# A Three-Helix Minibinder on a Mixed Surface of a Pyridoxamine 5'-Phosphate Oxidase Family Protein

The site sets a problem of mixed chemistry. Greasy and aromatic side chains lie among acids and bases, and a nearby loop exposes backbone groups that can hydrogen-bond. A binder must bury hydrophobic surface without stranding charges or placing like charges together.

The target is a pyridoxamine 5'-phosphate oxidase family protein from Micrococcales, and the binder is a 64-residue minibinder. The structures and effects described here are expected from a prediction model, not measured, and may not reflect real binding.

Target sequence: MDPEQLVAYVRTHRDGVVATLGPDGSPQAAYLALTATDQGALVFDARESSRKITNLRRDPRIAVTVGGDDGTTLQCEGVADLPEGTDRERCGAAYAGTFPEFAGSLEQDGIVLVRVRLTWSRFSDYRE

Starting binder sequence: MTKEEKKEFYEKLKEEFIEAVYSGDKKKAESLLEIMRQFVEDNPDSDIDEEDIKLAFLFYNEMY

A model of the two together, with the target as the first chain:
């Protein structure tokens, strides 16, 4: 799957599971709404005080799975950060484009955007 | 109600829900989300996308 196909797939499904590492290295997962930038980074929002943000500030490694209920899956691994400035604006535009009704969250105190820059991905299609 | 009237009603509920979430009124947001869920269940002939209620729930869950 090339980068444009990955972006389109994620933007179509609009949700997935993210896995972060707890303080003892144990995996912790959350099902949430997410999207992608034109550049192929994944984006989701979260409350800054949440367990997943605490985990990512300590250890930025993250896994993401998208799909699975339509005979296709996308598995991703990457490194997360909390973008600021122009990078945050770019991620926010991607978020607002996929979730226009939730764009107001970008202005709420205590809400952060997470950017996942992918280091590995795998697409599987069992529909063929 | 017509399909269009049902969708308009649902969209107004969703606007109120989103406002309740942003204002921090968790009890109101929960109540509105439940009303929205029930409305979708009660109106299978509507043009309301069932994915929309799932996204609303995911949004609520990330805000609280």
């Amino acid at each position: 799957m090339d980068p444009e196909q990955l972006v389109a797939y994620v933007r179509t499904h609009r949700d997935g599971v993210v896995a972060t590492l707890g303080p003892d290295g144990s995996p912790q997962a959350a099902y949430l709404a997410l999207t992608a930038t034109d550049q192929g980074a994944l984006v989701f929002d979260a409350r800054e005080s949440s367990r997943k943000i605490t985990n990512l500030r300590r250890d930025p490694r993250i896994a993401v799975t998208v799909g699975g209920d339509d005979g296709t899956t996308l598995q991703c691994e990457g490194v997360a950060d909390l973008p600021e400035g122009t990078d945050r604006e770019r991620c926010g535009a991607a978020y607002a484009g996929t979730f226009p009704e939730f764009a107001g969250s970008l202005e709420q105190d205590g809400i952060v955007l997470v950017r996942v820059r992918l280091t590995w991905s795998r697409f599987s299609d069992y529909r063929e | 109600m017509t399909k269009e009237e049902k969708k308009e009603f649902y969209e107004k509920l969703k606007e109120e829900f989103i406002e309740a979430v942003y204002s921090g009124d968790k009890k109101k947001a929960e109540s509105l989300l439940e009303i929205m869920r029930q409305f979708v269940e009660d109106n299978p002939d509507s043009d309301i996308d069932e994915e929309d209620i799932k996204l609303a729930f995911l949004f609520y869950n990330e805000m609280y």

In the starting model, the binder's helices 1 and 3 met the target. From helix 1, Ile18 packed on target Glu101 and Phe102, while Tyr22 hydrogen-bonded to the loop backbone. From helix 3, Leu55, Leu58 and Phe59 supplied hydrophobic contacts, Lys54 paired with target Asp15, and Glu62 with target Lys52.

## Helix 3 and the Helix 1 Tyrosine

The first candidate carried one mutation, L58F, in helix 3. It was predicted to weaken binding greatly, and the running best stayed as it was. Leu58 had packed on target Tyr31 and Leu32. With phenylalanine the model gave no reliable placement, so no new contacts could be read. The larger, rigid ring may simply have fitted poorly where leucine had sat.

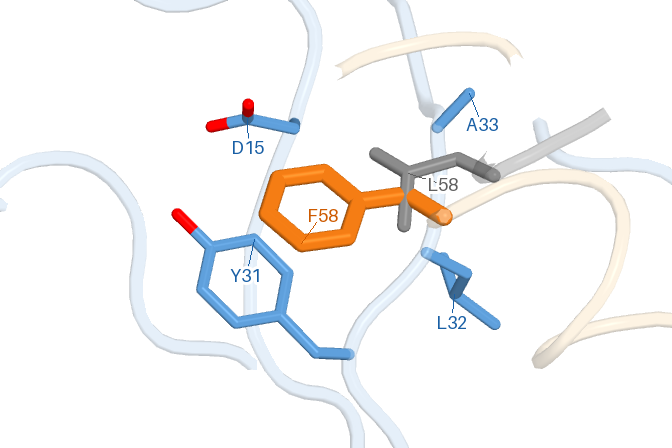
Close-up of L58F, with the old side chain in gray, the new one in orange and target residues Asp15, Tyr31, Leu32 and Ala33 in blue. Only one of the repeated predictions is pictured each time, with dashes for its possible hydrogen bonds; the description keeps to bonds found in a majority of the models.

The next candidate carried D52E, also in helix 3. The mutation was predicted to be neutral and was not carried forward. Asp52 had sat near target Glu101, a meeting of like charges. Glu52 made no steady contact, although binder Tyr22 gained a hydrogen bond to target Ser105. Since both side chains are acidic, the exchange probably changed little of the local chemistry.

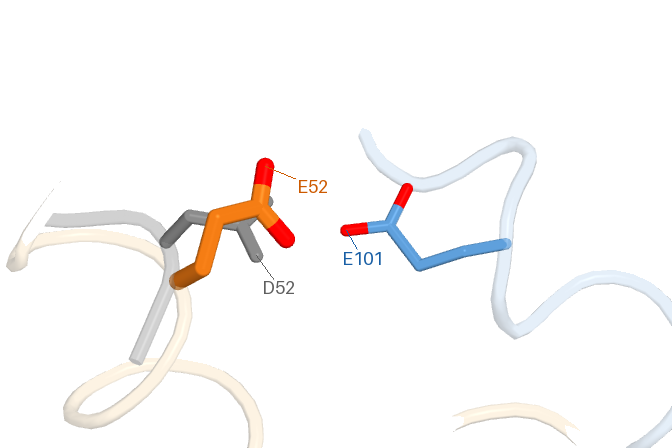
Close-up of D52E beside target Glu101.

Three mutations came together in the following candidate: Y22F in helix 1, with L58I and E62A in helix 3. The modelled interface deteriorated, and the running best was retained. Tyr22 had hydrogen-bonded through its side chain to the backbone of target Phe102, Gly104 and Ser105; Leu58 had packed on Tyr31 and Leu32; Glu62 had paired with Lys52. The new pose was too uncertain to interpret. Phenylalanine cannot replace the tyrosine hydroxyl's hydrogen bonds, a plausible contribution to the loss, but the three effects could not be separated.

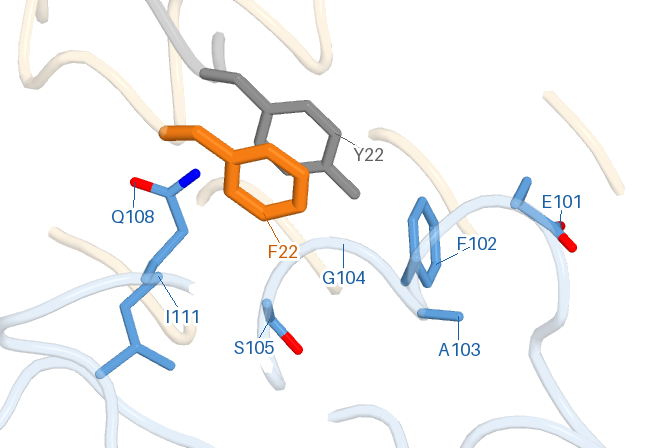
Close-up of Y22F, with target residues Glu101 to Ser105, Gln108 and Ile111.

## The Chain End and the Outer Turns

Y64F, at the last residue of the binder, was the sole mutation in the next candidate. Predicted affinity rose, and Phe64 entered the running best. Both the old tyrosine and the new phenylalanine made only marginal contact with target Arg47. The listed contacts therefore do not explain the gain.

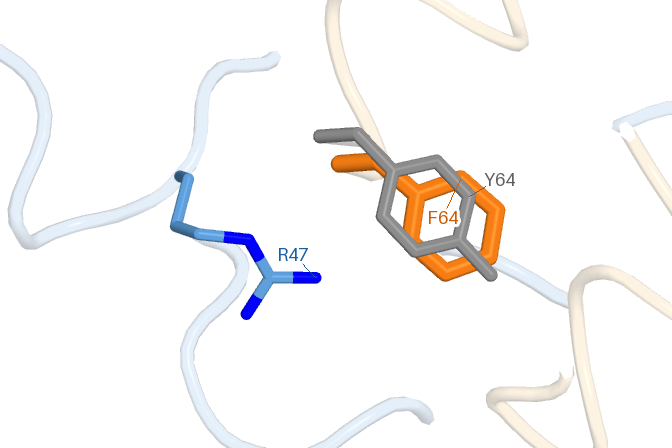
Close-up of Y64F near target Arg47.

Attention then moved to helix 1 with I18H, which was predicted to be strongly deleterious and was left out. Ile18 had packed on target Glu101 and Phe102, but histidine yielded no dependable pose. A likely reason is that the more polar imidazole was a poorer substitute for an aliphatic side chain against Phe102.

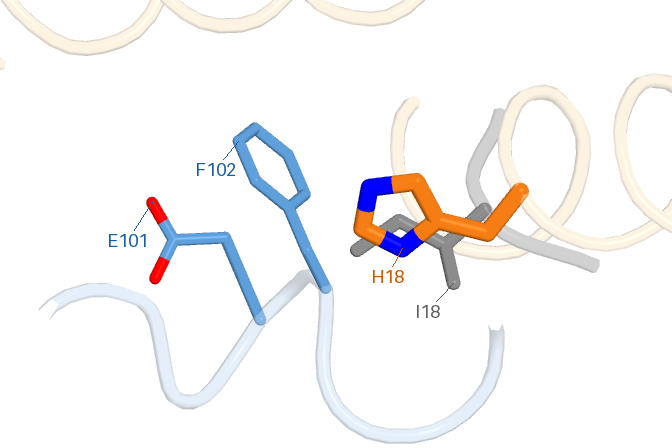
Close-up of I18H, with target residues Glu101 and Phe102.

Another candidate combined K14R in helix 1, E51D in helix 3 and F64Y at the chain end. It was predicted to bind far more weakly, so none of the three was kept. Arg14 packed on target Glu101, which Lys14 had scarcely met. Asp51 moved from the neighborhood of target Asp15 to a slight contact with target Arg14, and Tyr64 still only grazed Arg47. Binder Ile18 lost its packing on Glu101. That lost contact may have contributed, but the size of the drop remains largely unexplained, and no single mutation can be blamed.

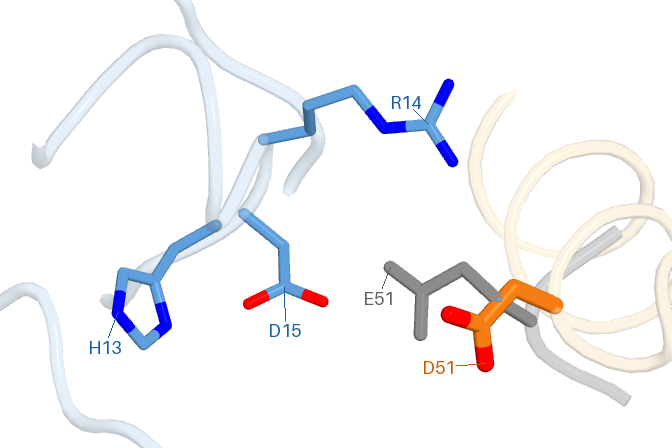
Close-up of E51D, with target residues His13, Arg14 and Asp15.

## The Helix 3 Edge Beside Lys52 and Arg47

The following candidate tested E62A alone. It was predicted to strengthen binding, and Ala62 joined Phe64 in the running best. Glu62 had formed a salt bridge with target Lys52 but also lay close to the like-charged Asp45. Ala62 kept the packing on Leu32, while its backbone hydrogen-bonded to Lys52 and to the backbone of Arg47. Binder Leu55 also gained packing on Phe102, though Ile18 and Met63 each gave up some contacts. Relief from the repulsion at Asp45 may have outweighed the lost salt bridge.

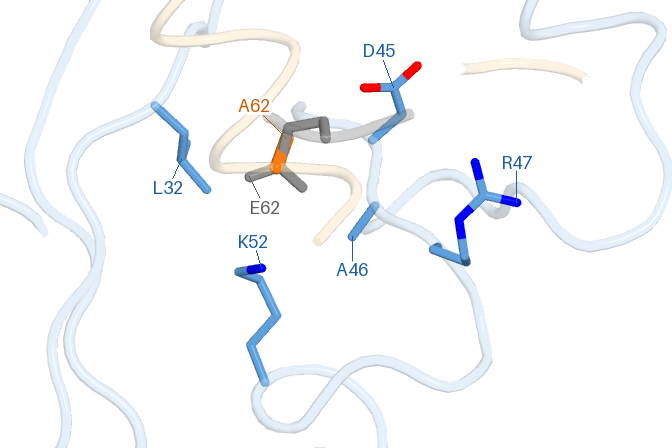
Close-up of E62A, with target residues Leu32, Asp45, Ala46, Arg47 and Lys52.

Next came Y22W in helix 1, L58I in helix 3 and F64G at the chain end, all in one candidate. The modelled interface deteriorated sharply, and the running best did not change. Tyr22 had hydrogen-bonded to the backbone of Gly104 and Ser105, Leu58 had packed on Asp15, Tyr31, Leu32 and Ala33, and Phe64 had lightly met Arg47. No trustworthy new arrangement emerged. Tryptophan is bulkier than tyrosine and lacks its hydroxyl, which may have hurt at position 22, but the combination hides each mutation's share.

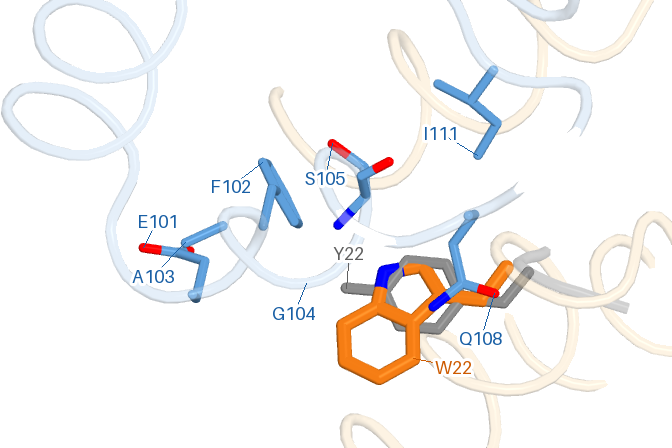
Close-up of Y22W, laid onto the earlier design's pose, with target residues Glu101 to Ser105, Gln108 and Ile111.

V21A in helix 1 was then joined by D52N and M63L in helix 3. Together these mutations were predicted to be beneficial, and all three were carried forward. Ala21 preserved the backbone hydrogen bond to target Arg47. Asn52 stayed beside Glu101 without a negative charge. Leu63 kept Met63's packing on Asp45, Ala46, Arg47 and Ile111, and its backbone now paired with that of Arg47. Tyr22 also gained contacts, including packing on Ile111. Removing the like charge at position 52 may have helped, but the gain belongs to the set.

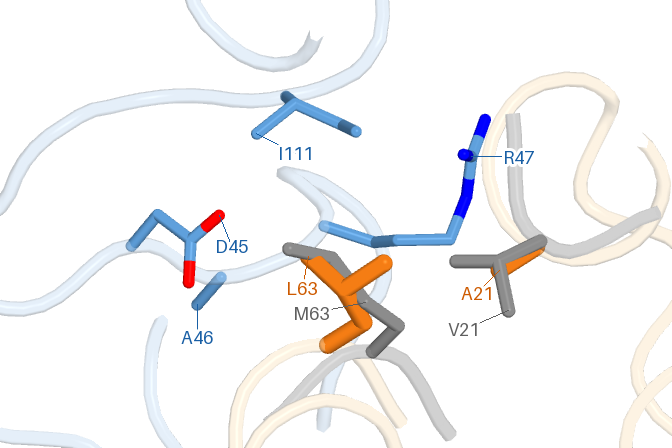
Close-up of M63L and V21A, with target residues Asp45, Ala46, Arg47 and Ile111.

## Aliphatic and Aromatic Contacts at the Rim

The next candidate had I18L in helix 1. Predicted affinity was essentially unchanged, and Ile18 was retained. Both side chains packed on target Phe102. Tyr22 lost its hydrogen bonds to the backbone of Phe102 and Ser105, as well as its packing on Ile111. The similar size and greasiness of leucine and isoleucine fit the neutral result, although the contacts lost by Tyr22 might have suggested a cost.

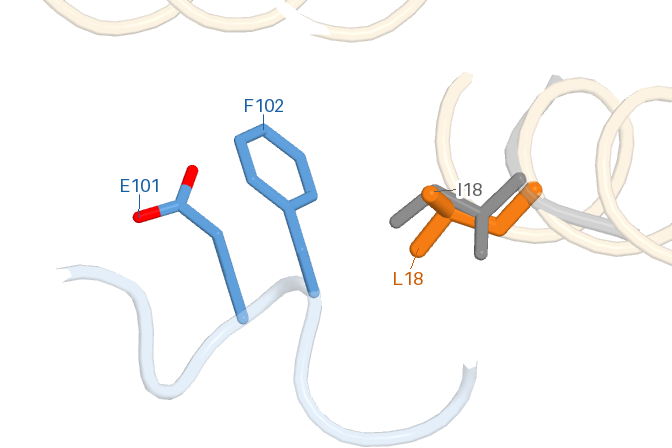
Close-up of I18L, with target residues Glu101 and Phe102.

At the chain end, F64W was also predicted to be neutral, and Phe64 remained in place. Either aromatic ring packed on target Arg47. Elsewhere, the Tyr22 backbone lost its hydrogen bond to Arg47, and Leu63 no longer packed on Asp45. The shared aromatic character probably accounts for the similar outcome.

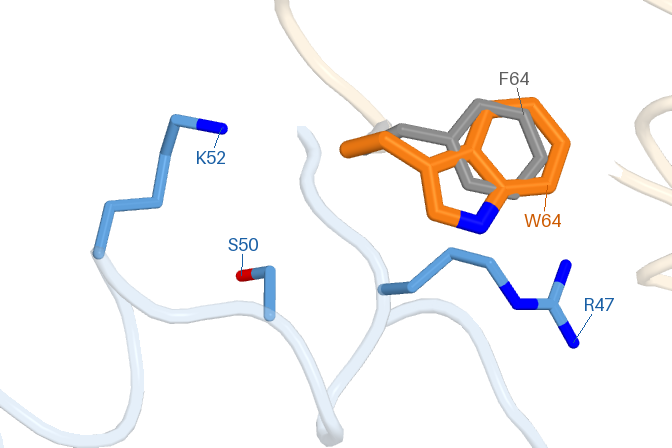
Close-up of F64W, with target residues Arg47, Ser50 and Lys52.

## The Core of Helix 3

A further candidate brought together A21V in helix 1 with L55I and A62L in helix 3. It was predicted to weaken binding severely, and the running best was unaltered. Val21 lost its steady contact with the target. Ile55 still packed on Arg14 and Phe99 and added Phe102. Leu62 left Leu32 and Lys52 for Asp45, Ala46 and Ile111, and Tyr22 lost several contacts. The greater bulk at position 62 may have disturbed the original fit, but the other two mutations could also have contributed.

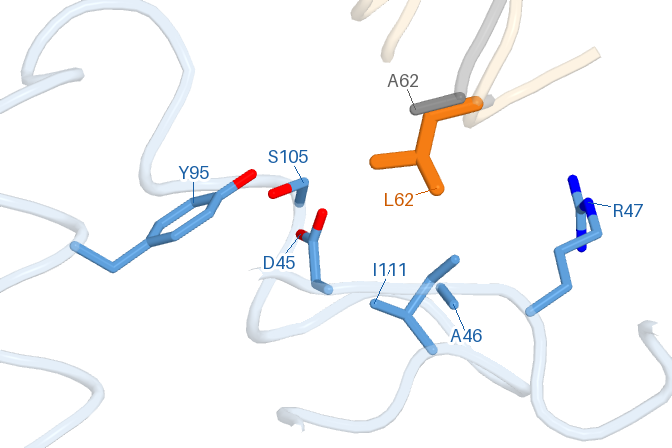
Close-up of A62L, with the old binder laid onto the new pose and target residues Asp45, Ala46, Arg47, Tyr95, Ser105 and Ile111.

F59R, A62V and L63M, all in helix 3, made up the following candidate. Predicted affinity fell steeply, and none was adopted. Arg59 formed a salt bridge with target Asp45, hydrogen-bonded to Tyr95 and Ser105, and still packed on Phe102. Val62 lost its contacts with Leu32 and Lys52, while Met63 lost its packing and kept only a backbone hydrogen bond to Arg47. The new polar contacts perhaps did not repay this lost hydrophobic packing, but the mutations were not tested apart.

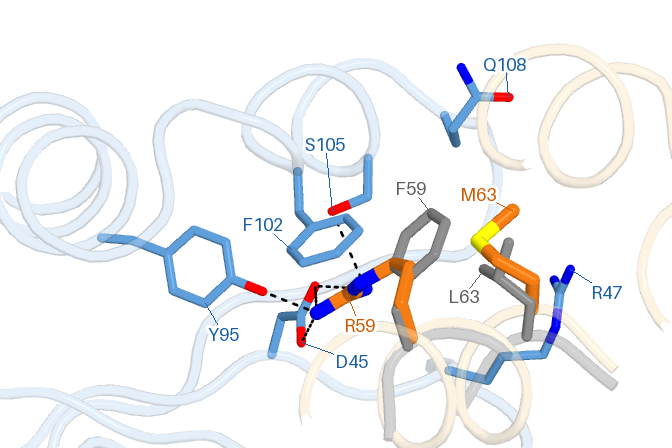
Close-up of L63M and F59R, with the old binder laid onto the new pose and target residues Asp45, Arg47, Tyr95, Phe102, Ser105 and Gln108.

Position 63 was then examined alone through L63R. The mutation was predicted to be strongly deleterious, and Leu63 stayed. Arg63 gained a salt bridge with target Asp45 and still packed on Arg47 and Ile111. It lost the contact with Ala46 and the backbone pairing with Arg47, and the salt bridge between binder Lys14 and target Glu101 disappeared. Placing a positive charge beside Arg47 may have offset the benefit of pairing with Asp45.

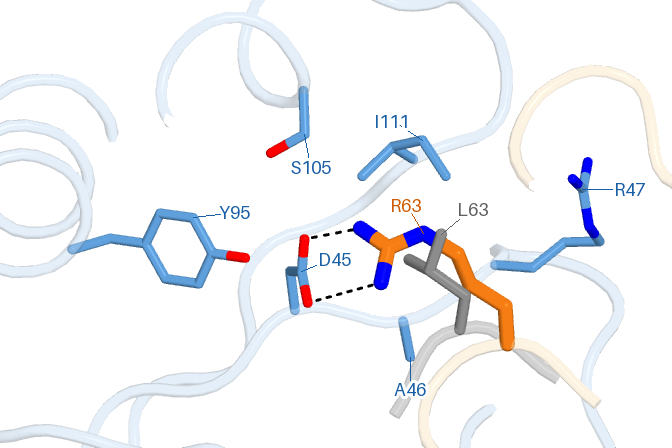
Close-up of L63R, with target residues Asp45, Ala46, Arg47, Tyr95, Ser105 and Ile111.

## Across Both Helices

I18V in helix 1 was combined with N52F and F59M in helix 3. This candidate was predicted to weaken binding, and the running best was kept. Val18 still packed on Phe102, Phe52 packed on Glu101 and Phe102, and Met59 reached Ala33, Tyr95, Phe99 and Phe102. Against these gains, Lys14 lost its salt bridge with Glu101, and Tyr22 exchanged its hydrogen bond to the Phe102 backbone for contacts with Asp45 and Tyr95. The lost polar contacts may have mattered more than the added packing, though the cause cannot be assigned to one mutation.

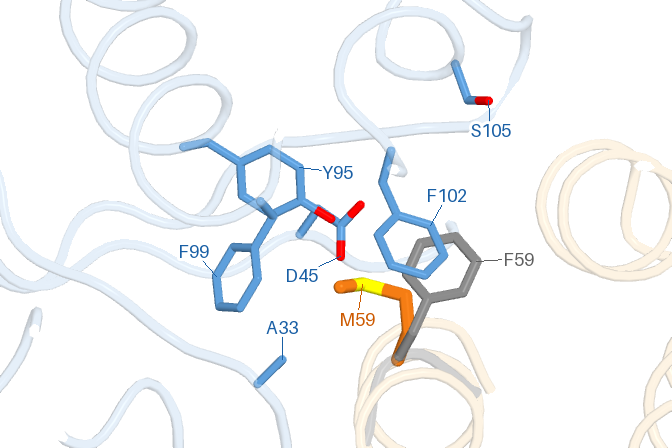
Close-up of F59M, with target residues Ala33, Asp45, Tyr95, Phe99, Phe102 and Ser105.

One more candidate united I18V in helix 1, G24L in the loop after it and L63I in helix 3. The modelled interface became much worse, and all three mutations were set aside. Val18 held its place on Phe102, and Leu24 gained packing on Gly110 and Ile111. Ile63 kept its backbone pairing with Arg47 but packed only on Ile111. The Lys14 salt bridge and the backbone hydrogen bonds from Ala21 and Tyr22 to Arg47 were lost. Leu24's added bulk may have disturbed these neighbors, but the combination leaves this unsettled.

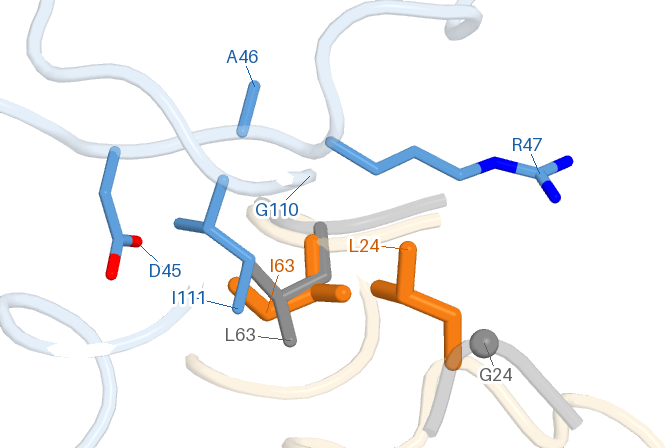
Close-up of L63I and G24L, with target residues Asp45, Ala46, Arg47, Gly110 and Ile111.

The overall best design was therefore the one carrying V21A, D52N, E62A, M63L and Y64F, predicted to bind far more strongly than the starting design.

Final binder sequence: MTKEEKKEFYEKLKEEFIEAAYSGDKKKAESLLEIMRQFVEDNPDSDIDEENIKLAFLFYNALF

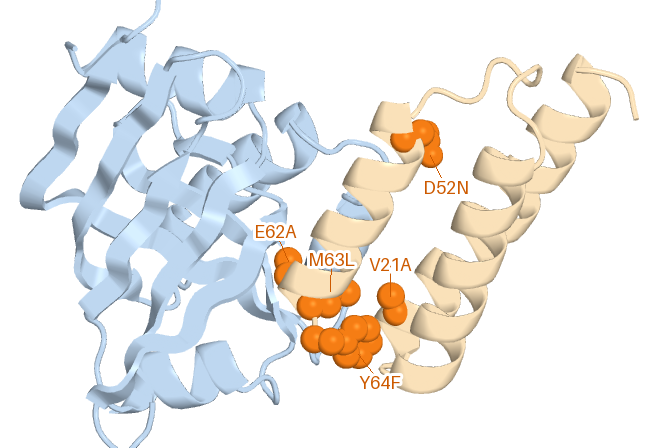
The whole final complex, with the target in pale blue, the binder in pale orange and the side chains that differ from the start as orange spheres.

## What This Target Wants from a Binder

The predictions favor a hydrophobic helix 3 with polar contacts around it. Leucine at position 58 suited the patch around target Tyr31, Leu32 and Ala33; phenylalanine alone was strongly unfavorable, while isoleucine appeared only in losing combinations. Leucine is also the favored choice at 63, where arginine alone was poor despite its salt bridge. Phenylalanine at 59 packed on Phe102, and its replacements were tested only in losing groups.

Position 62 favored small alanine over glutamate; leucine and valine there appeared only in unsuccessful sets. In helix 1, position 18 called for an aliphatic side chain: isoleucine and leucine were equivalent, histidine was poor, and valine was never isolated. Tyrosine at 22 offered both a ring and a hydroxyl to the loop of Phe102, Gly104 and Ser105, although its replacements too were tested only in company. At 64, phenylalanine was preferred to tyrosine when tested alone, and tryptophan matched it.

Charge needs placing with care. In the final model, binder Lys14 paired with target Glu101, Glu51 with Arg14, and Lys54 with Asp15. An acid near Glu101 or Asp45 brings like charges together, but at position 52 the benefit of neutral asparagine remains tied to its companions. The predictions advise against trading buried packing for a new salt bridge, or adding bulk on the assumption that more contact means tighter binding.